The binder, an antibody Fv, covers a patch of strands and adjoining loops on a YolD-like protein, where hydrophobic side chains lie among polar and charged ones. All structures and outcomes described here come from a structural model and are plausible predictions, not measurements.

Target sequence: MARNQRLVTDLDFQEAVEKQAAVRVFKDDHMVDSNAVVLRYSEKTVVVQTRVSDLTYYDRETCEFFEMKK

Starting design: VH: QVQLVQSGAEVKKPGSSVKVSCKASGGIFRNYAIHWVRQAPGQGLEWMGGISLLHDSTDYNQRFKGRVTITADESTSTAYMELSSLRSEDTAVYYCARDPSELGGFIIFAYWGQGTLVTVSS VL: DIVMTQTPLSLSVTPGQPASISCRSSQSLDAPHDITLLHWYLQKPGQSPQLLIYFASDRFSGVPDRFSGSGSGTDFTLKISRVEAEDVGVYYCMQVHSSPQTFGQGTKLEIK

Folding the sequences together gives this model.
Amino acid sequence: MARNQRLVTDLDFQEAVEKQAAVRVFKDDHMVDSNAVVLRYSEKTVVVQTRVSDLTYYDRETCEFFEMKK
Amino acid sequence: QVQLVQSGAEVKKPGSSVKVSCKASGGIFRNYAIHWVRQAPGQGLEWMGGISLLHDSTDYNQRFKGRVTITADESTSTAYMELSSLRSEDTAVYYCARDPSELGGFIIFAYWGQGTLVTVSS
Amino acid sequence: DIVMTQTPLSLSVTPGQPASISCRSSQSLDAPHDITLLHWYLQKPGQSPQLLIYFASDRFSGVPDRFSGSGSGTDFTLKISRVEAEDVGVYYCMQVHSSPQTFGQGTKLEIK
């Protein structure tokens, strides 16, 4: 199905952090998170909050991140 | 001027329920989580659960699962914690707490309500 | 659940002297980006808890610089360089690495 905008560059991730964007996360073409909020990012890692009490750390190289339109 | 104002003290009988409110001001309510922490007399702090409208999620400490319901009303900026099937061991001060919006969702309780004493006695 | 162990459970300090409180976790609290998911709170008598330190070492706004936090992995320390009368209360560490979030048992600080 058509996907929302993919986050690729540091600018993409910085904008997602600033607007508290919800993203979907894929690994090996499987969705591993459907509603994650980007908190921080680095060259190798994206930190998301997936639930009120849970943080998840995704490998930036092996995962794909798509901003959800709302 | 972040502020969390809780409902007043309650005296309850065993087997009944209590619902404590936490009205939050300062910032945009949906952008931060509200957590509940209790403290039995002379005891330490115990996390009960939390709610985030941003993540559309509510999580509970497993030791309370089945007895605790946490809800929020965005239109009134108020969170609620309901504890059912009360026992004498549930006598405690119940706090709501919130993270600072500038630090994101790292579960940092920068702001606390004044506490609500719930006393469970026959 | 991650168990948080504080030592000592109580200490008595002469005003102007240093104090040191230890917190140990049953699992590492380290996260990527050199973030350590441990926070410190003070509960003064008759009051709600107040945040002192987050991410193991960062002072929250308005907290005096005589408070400092250090540590990583499983071992953490809160230090007060010169204890004042207003520092009386119970100090708690809290881990937020894994749900359920858990607190240490508390360390009661008294003035001698």
């Amino acid at each position: 199905m058509a996907r929302n905008q993919r986050l690729v560059t540091d600018l993409d991730f910085q904008e997602a952090v600033e607007k508290q964007a919800a993203v979907r996360v894929f690994k090996d073409d499987h969705m591993v998170d459907s509603n994650a909020v980007v908190l921080r990012y680095s060259e190798k890692t994206v930190v998301v909050q997936t639930r009120v009490s849970d943080l998840t750390y995704y490998d930036r190289e092996t995962c794909e991140f798509f901003e959800m339109k709302k | 001027q972040v502020q969390l104002v809780q409902s007043g003290a309650e005296v309850k009988k065993p087997g009944s329920s209590v619902k404590v409110s936490c009205k939050a001001s300062g910032g945009i309510f949906r952008n931060y989580a509200i957590h509940w922490v209790r403290q039995a007399p002379g005891q330490g702090l115990e996390w009960m659960g939390g709610i985030s409208l941003l993540h559309d999620s509510t999580d509970y400490n497993q030791r309370f699962k089945g007895r605790v319901t946490i809800t929020a009303d965005e239109s009134t900026s108020t969170a609620y914690m309901e504890l059912s099937s009360l026992r004498s061991e549930d006598t405690a001060v119940y706090y709501c707490a919130r993270d600072p919006s500038e630090l994101g969702g790292f579960i940092i309780f920068a702001y606390w309500g004044q506490g609500t004493l719930v006393t469970v006695s026959s | 659940d991650i168990v948080m162990t504080q030592t000592p459970l109580s200490l008595s300090v002469t005003p102007g002297q240093p104090a040191s409180i230890s917190c140990r976790s049953s699992q590492s609290l380290d996260a990527p980006h050199d973030i350590t998911l441990l926070h410190w709170y003070l509960q003064k008598p008759g009051q709600s808890p107040q945040l002192l330190i987050y991410f193991a070492s960062d002072r929250f706004s308005g907290v005096p610089d005589r408070f400092s936090g250090s540590g990583s992995g499983t071992d953490f320390t809160l230090k007060i360089s010169r204890v004042e009368a207003e520092d009386v209360g119970v100090y708690y560490c809290m881990q937020v690495h894994s749900s359920p979030q858990t607190f240490g048992q508390g360390t009661k600080l008294e003035i001698k």

Binder residues carry the prefix VH or VL, and target residues carry none. Numbering is sequential along each chain and follows no antibody scheme. Each variant is compared with the template, the best design up to that point.

The first replacement is VL H33L, in CDR-L1. The histidine has no assignable contacts, because the starting design cannot be placed reliably on the target. Predicted affinity is far higher, and the variant becomes the template. The leucine rests against R40, Y41, S42, T45 and V47, suggesting that a compact, uncharged side chain suits this patch better than an imidazole ring.

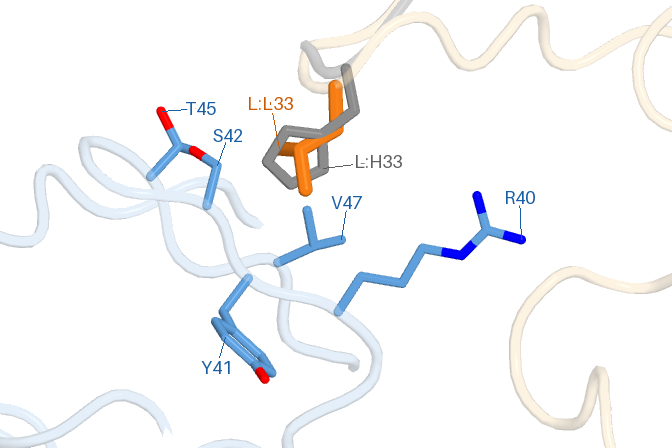
VL H33L with R40, Y41, S42, T45 and V47, showing the old side chain in gray, the new one in orange and target residues in blue. In every panel, a dashed line is a polar contact in that particular model; the text counts only contacts that most of the models share.

VH G105A adds a methyl group to a CDR-H3 glycine that grazes L39, Q49 and L55. The variant ranks worse and is set aside. The alanine contacts Q49, and VH H55 gains contact with T50. These gains do not explain the decline; the loop may need glycine's backbone freedom.

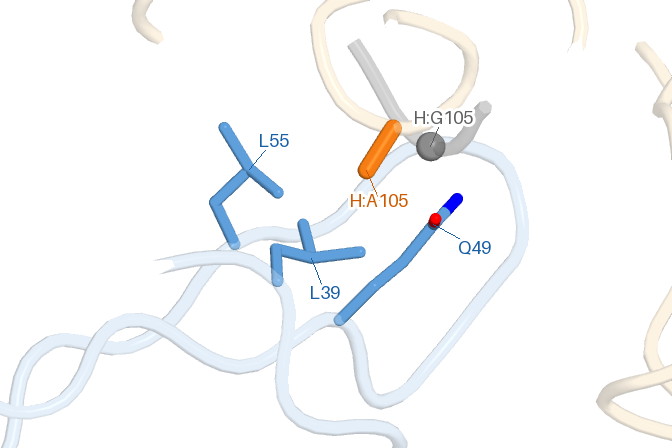
VH G105A beside L39, Q49 and L55.

Next to it, VH F106G removes an aromatic ring lying against L39, R40 and L55. This is predicted to weaken binding, so phenylalanine stays. Glycine only brushes L39 and Q49, and VH T58 loses its backbone hydrogen bond to R51. The likely cost is leaving hydrophobic target surface uncovered.

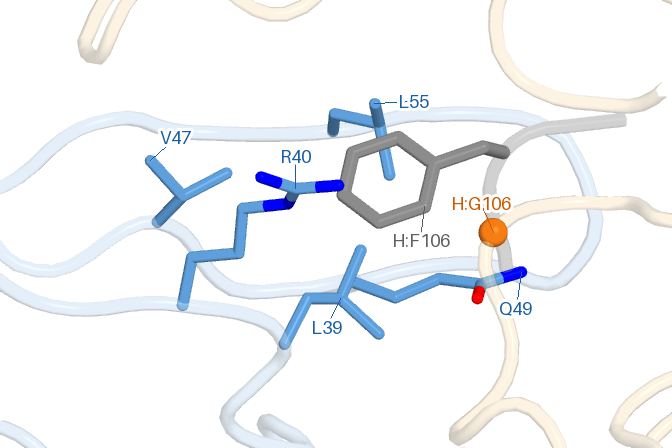
VH F106G with L39, R40, V47, Q49 and L55.

One variant combines VH S57Y in CDR-H2 with VL S99K and VL Q101H in CDR-L3. VH S57 contacts R51 and hydrogen-bonds to the V52 backbone, VL S99 skims S53 and D54, and VL Q101 hydrogen-bonds to the S53 backbone. Predicted affinity is far lower, and the template stands. No reliable complex emerges. Larger side chains may crowd this target loop, but their separate effects are unknown.

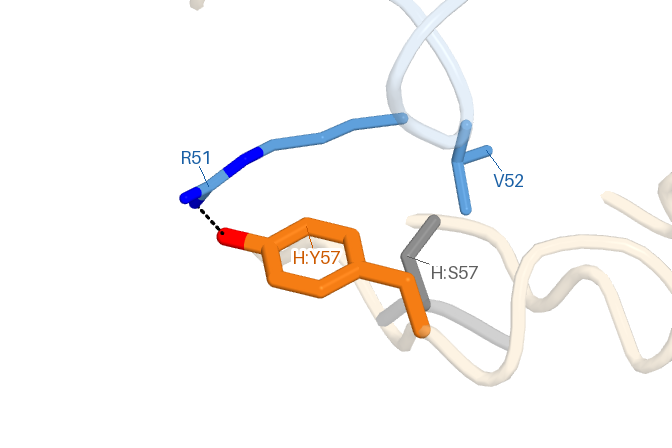
VH S57Y beside R51 and V52.

VL P32Y replaces a CDR-L1 proline that leans on Y57. The variant ranks far worse and is dropped. With no dependable binding arrangement, there are no new contacts to interpret. Proline may hold CDR-L1 in a shape that the larger, less constrained tyrosine cannot maintain.

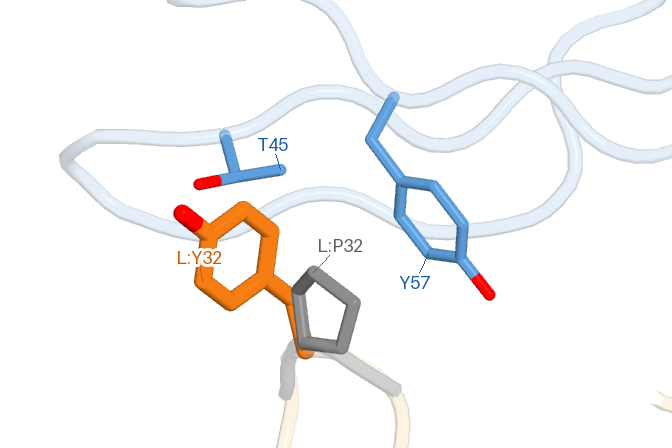
VL P32Y near T45 and Y57.

VH D59E lengthens a CDR-H2 aspartate that lies along R51, V52 and S53, close to the like-charged D54. The aspartate forms a salt bridge with R51 and hydrogen-bonds to the backbone and side chain of S53. The replacement is predicted to weaken binding greatly and is not kept. The model no longer settles on a complex. Since the charge is unchanged, the carboxylate probably needs precise placement.

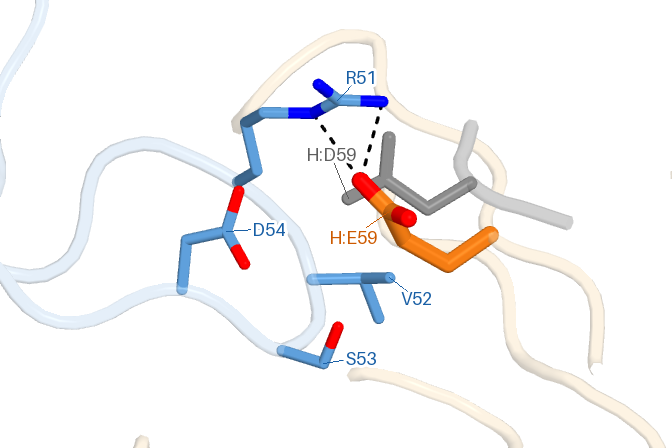
VH D59E with R51, V52, S53 and D54.

In CDR-H3, VH G104P replaces a glycine in marginal contact with L39. Predicted affinity is higher, and the proline enters the template. It rests against Q20, while VL F55 loses contact with R40. The benefit may come from the new contact or from stiffening the loop in a suitable shape.

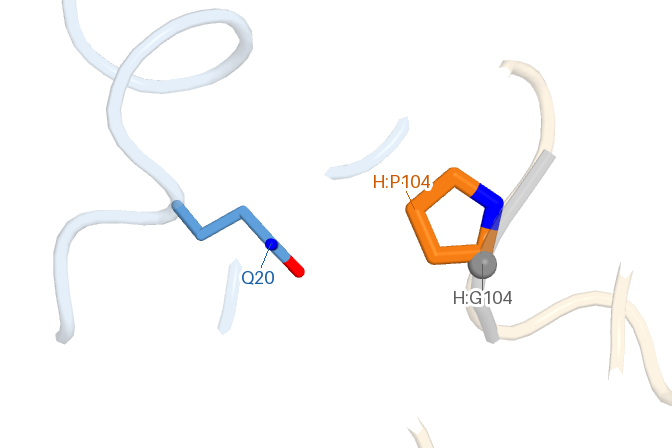
VH G104P beside Q20.

VL P32K puts a long, charged side chain in place of the proline that touches Y57. It ranks worse, leaving the template unchanged. The lysine reaches T45 as well as Y57, but VH F106 loses contact with V47 and VL S99 loses a hydrogen bond to S53. As with tyrosine, giving up proline's compact, rigid ring may unsettle the wider fit.

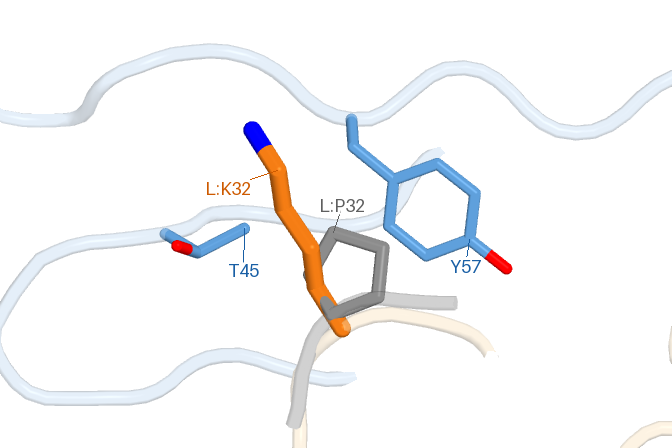
VL P32K near T45 and Y57.

Another variant joins VH L54Y and VH H55L in CDR-H2 with VL L33T. VH L54 touches Q20 and V37. VH H55 contacts V37 and Q49, hydrogen-bonds to the backbone and side chain of Q49, and bonds to N35 through its own backbone. VL L33 covers R40, Y41, S42, T45 and V47. Together the replacements are predicted to strengthen binding, and all are carried forward.

VH Y54 keeps the leucine's partners and adds a hydrogen bond to Q49, VH L55 lies against V37, Q49 and T50, and VL T33 meets T45 and Y57. Elsewhere, VH N31 gains contact with Q20, and the backbones of VH G105 and VL P32 bond to Q49 and T45, respectively. VL L37 loses contact with L55, and VL S99 its bond to S53. Tyrosine may take over histidine's polar role while leucine covers nonpolar surface, though no single replacement can be credited.

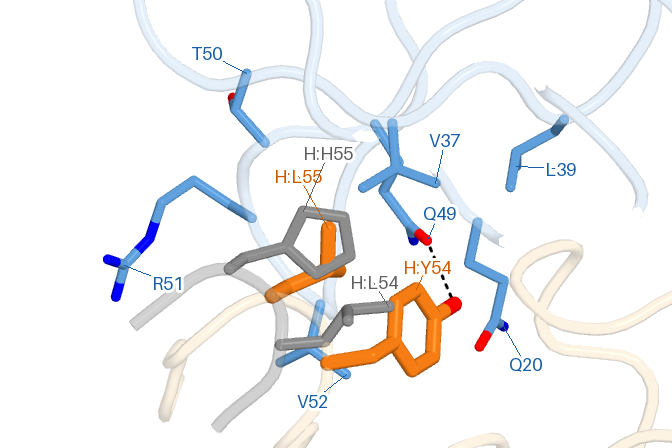
VH H55L and VH L54Y with Q20, V37, L39, Q49, T50, R51 and V52.

VH L55N exchanges the leucine against V37, Q49 and T50 for a polar residue of similar size. Predicted affinity is lower, so leucine remains. Asparagine still touches V37 and hydrogen-bonds to the Q49 backbone, but gives up the packing against Q49 and T50. VH Y54 gains packing with Q49 and VL S99 regains its bond to S53, while VL P32 loses its bond to T45. Nonpolar coverage appears to matter more here than a hydrogen bond.

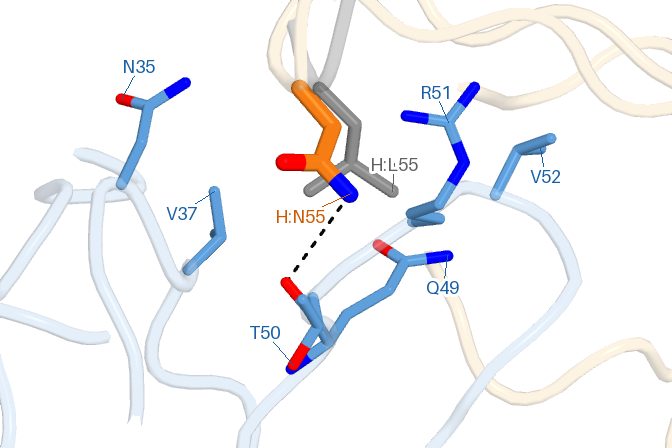
VH L55N with N35, V37, Q49, T50, R51 and V52.

VH D59E, VH G105L and VL P32W are introduced together. The aspartate engages R51, V52 and S53, the glycine backbone bonds to Q49, and the proline touches Y57 and bonds to T45 through its backbone. The variant ranks far worse and is discarded. Glutamate keeps the packing but loses the salt bridge and hydrogen bonds, leucine retains the bond to Q49, and tryptophan lies on R40, Y41, T45 and V47. VH N31 parts from Q20, and VH Y54 bonds to the Q20 backbone instead of Q49. The lost polar network is a plausible cause, although any of the replacements may contribute.

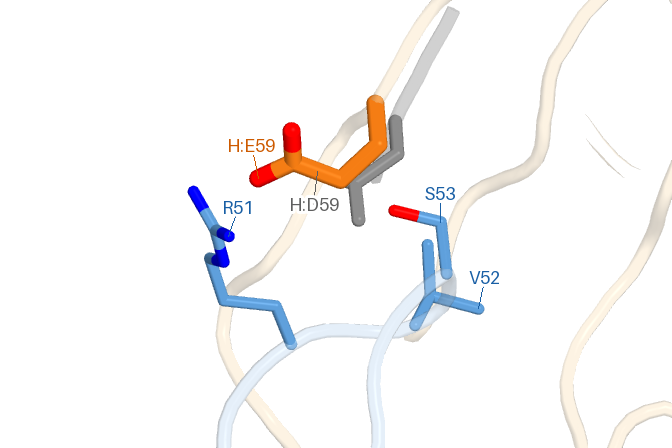
VH D59E beside R51, V52 and S53.

VL Q101P removes the glutamine that hydrogen-bonds to the S53 backbone. Predicted affinity is essentially unchanged, and the template is retained. Proline hardly reaches S53. VH H35, VH L55 and VL L37 gain contact with V52, R51 and L55, respectively, and VH D59 is no longer near D54. However, VH F106 loses V47 and VL T33 loses T45. These shifts may roughly cancel.

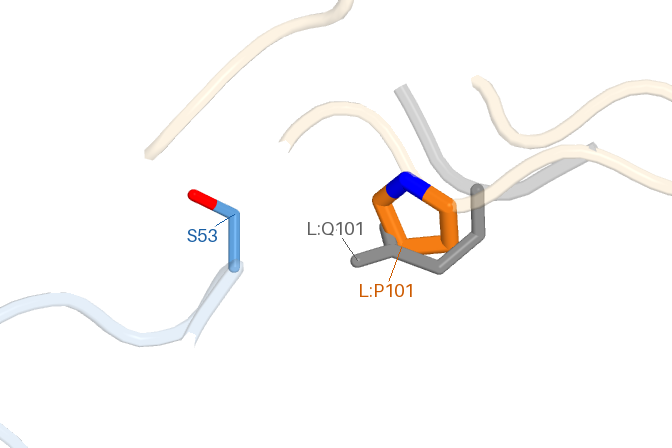
VL Q101P beside S53.

A further combination is VH A33F in CDR-H1, VH T58W in CDR-H2 and VL D34Q in CDR-L1. The alanine lightly touches V52, the threonine backbone bonds to R51, and the aspartate forms a salt bridge with R40. Binding is predicted to weaken sharply, and none is adopted. Phenylalanine contacts Q49 and V52, tryptophan only skims R51 and V52, and glutamine has no stable partner. VH N31 also loses Q20, and VH Y54 its bond to Q49. The added bulk apparently cannot offset the lost polar contacts.

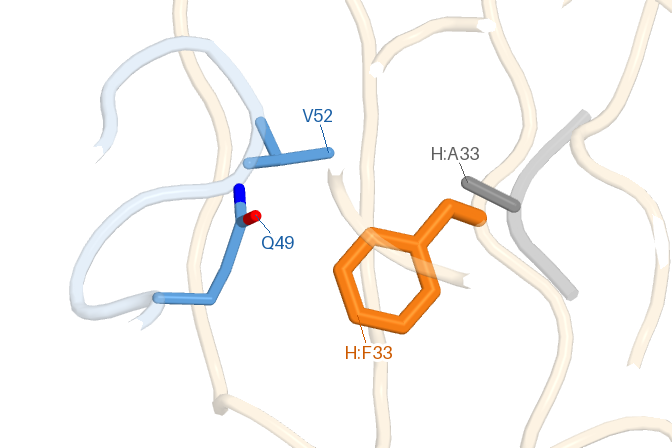
VH A33F near Q49 and V52.

VH S57K, VH G105A and VL S99Q form the next variant. In the template, VH S57 touches R51 and bonds to the V52 backbone, VH G105 bonds to Q49, and VL S99 brushes S53 and D54. Predicted affinity is much lower, so the template holds. The binder cannot be positioned with confidence. Lysine may crowd or repel R51, and VH G105A was already unfavorable alone in an earlier template.

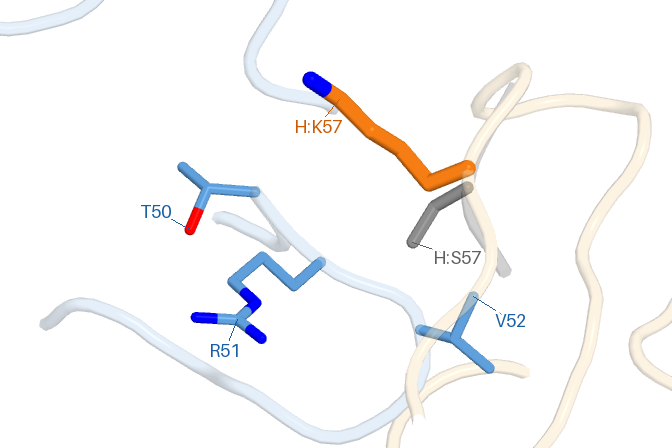
VH S57K with T50, R51 and V52.

VH I51K and VH D59L, both in CDR-H2, are combined with VL D34Q. The isoleucine just reaches V52, while the aspartates pair with R51 and R40, respectively. This variant ranks far worse and is not retained. It yields no trustworthy complex. Removing the acidic partners of both arginines is a likely cause, though the lysine may also disturb CDR-H2.

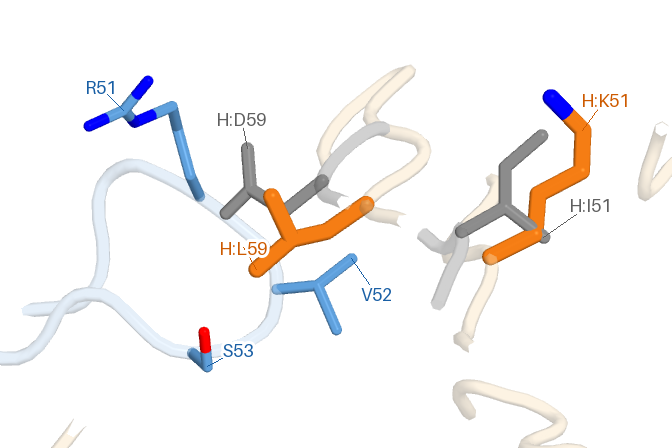
VH D59L and VH I51K with R51, V52 and S53.

The best design overall carries VH L54Y, VH H55L, VH G104P and VL H33T, the threonine arriving by way of leucine. It ranks far better than the start, and its interface is modelled with confidence.

Final design: VH: QVQLVQSGAEVKKPGSSVKVSCKASGGIFRNYAIHWVRQAPGQGLEWMGGISLYLDSTDYNQRFKGRVTITADESTSTAYMELSSLRSEDTAVYYCARDPSELPGFIIFAYWGQGTLVTVSS VL: DIVMTQTPLSLSVTPGQPASISCRSSQSLDAPTDITLLHWYLQKPGQSPQLLIYFASDRFSGVPDRFSGSGSGTDFTLKISRVEAEDVGVYYCMQVHSSPQTFGQGTKLEIK

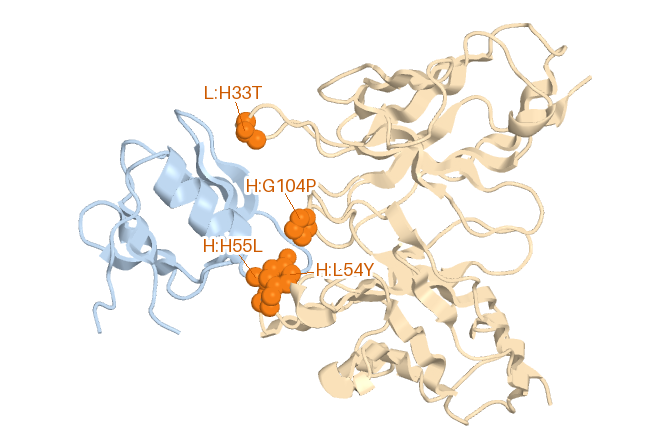
The whole final complex, with the target in pale blue, the binder in pale orange and side chains that differ from the start as orange spheres.

Against this target, the predictions favor a close polar fit along R51, V52 and S53, built from aspartate at VH 59, serine at VH 57 and the backbone of VH 58. On the strands they favor an aromatic ring at VH 106 over L39 and V47, a nonpolar leucine at VH 55, and a compact, uncharged residue at VL 33. Tyrosine at VH 54, bonding to Q49, and aspartate at VL 34, pairing with R40, also belong to the favored interface, although neither is tested alone.

The loops appear best served by proline at VL 32 and VH 104 and glycine at VH 105, whereas VL 101 accepts glutamine or proline. The predictions argue against lengthening VH D59, stripping the ring from VH F106, or putting larger residues at VL 32 and VH 105. On the weaker evidence of combined replacements, they also disfavor bulky side chains facing R51 and V52.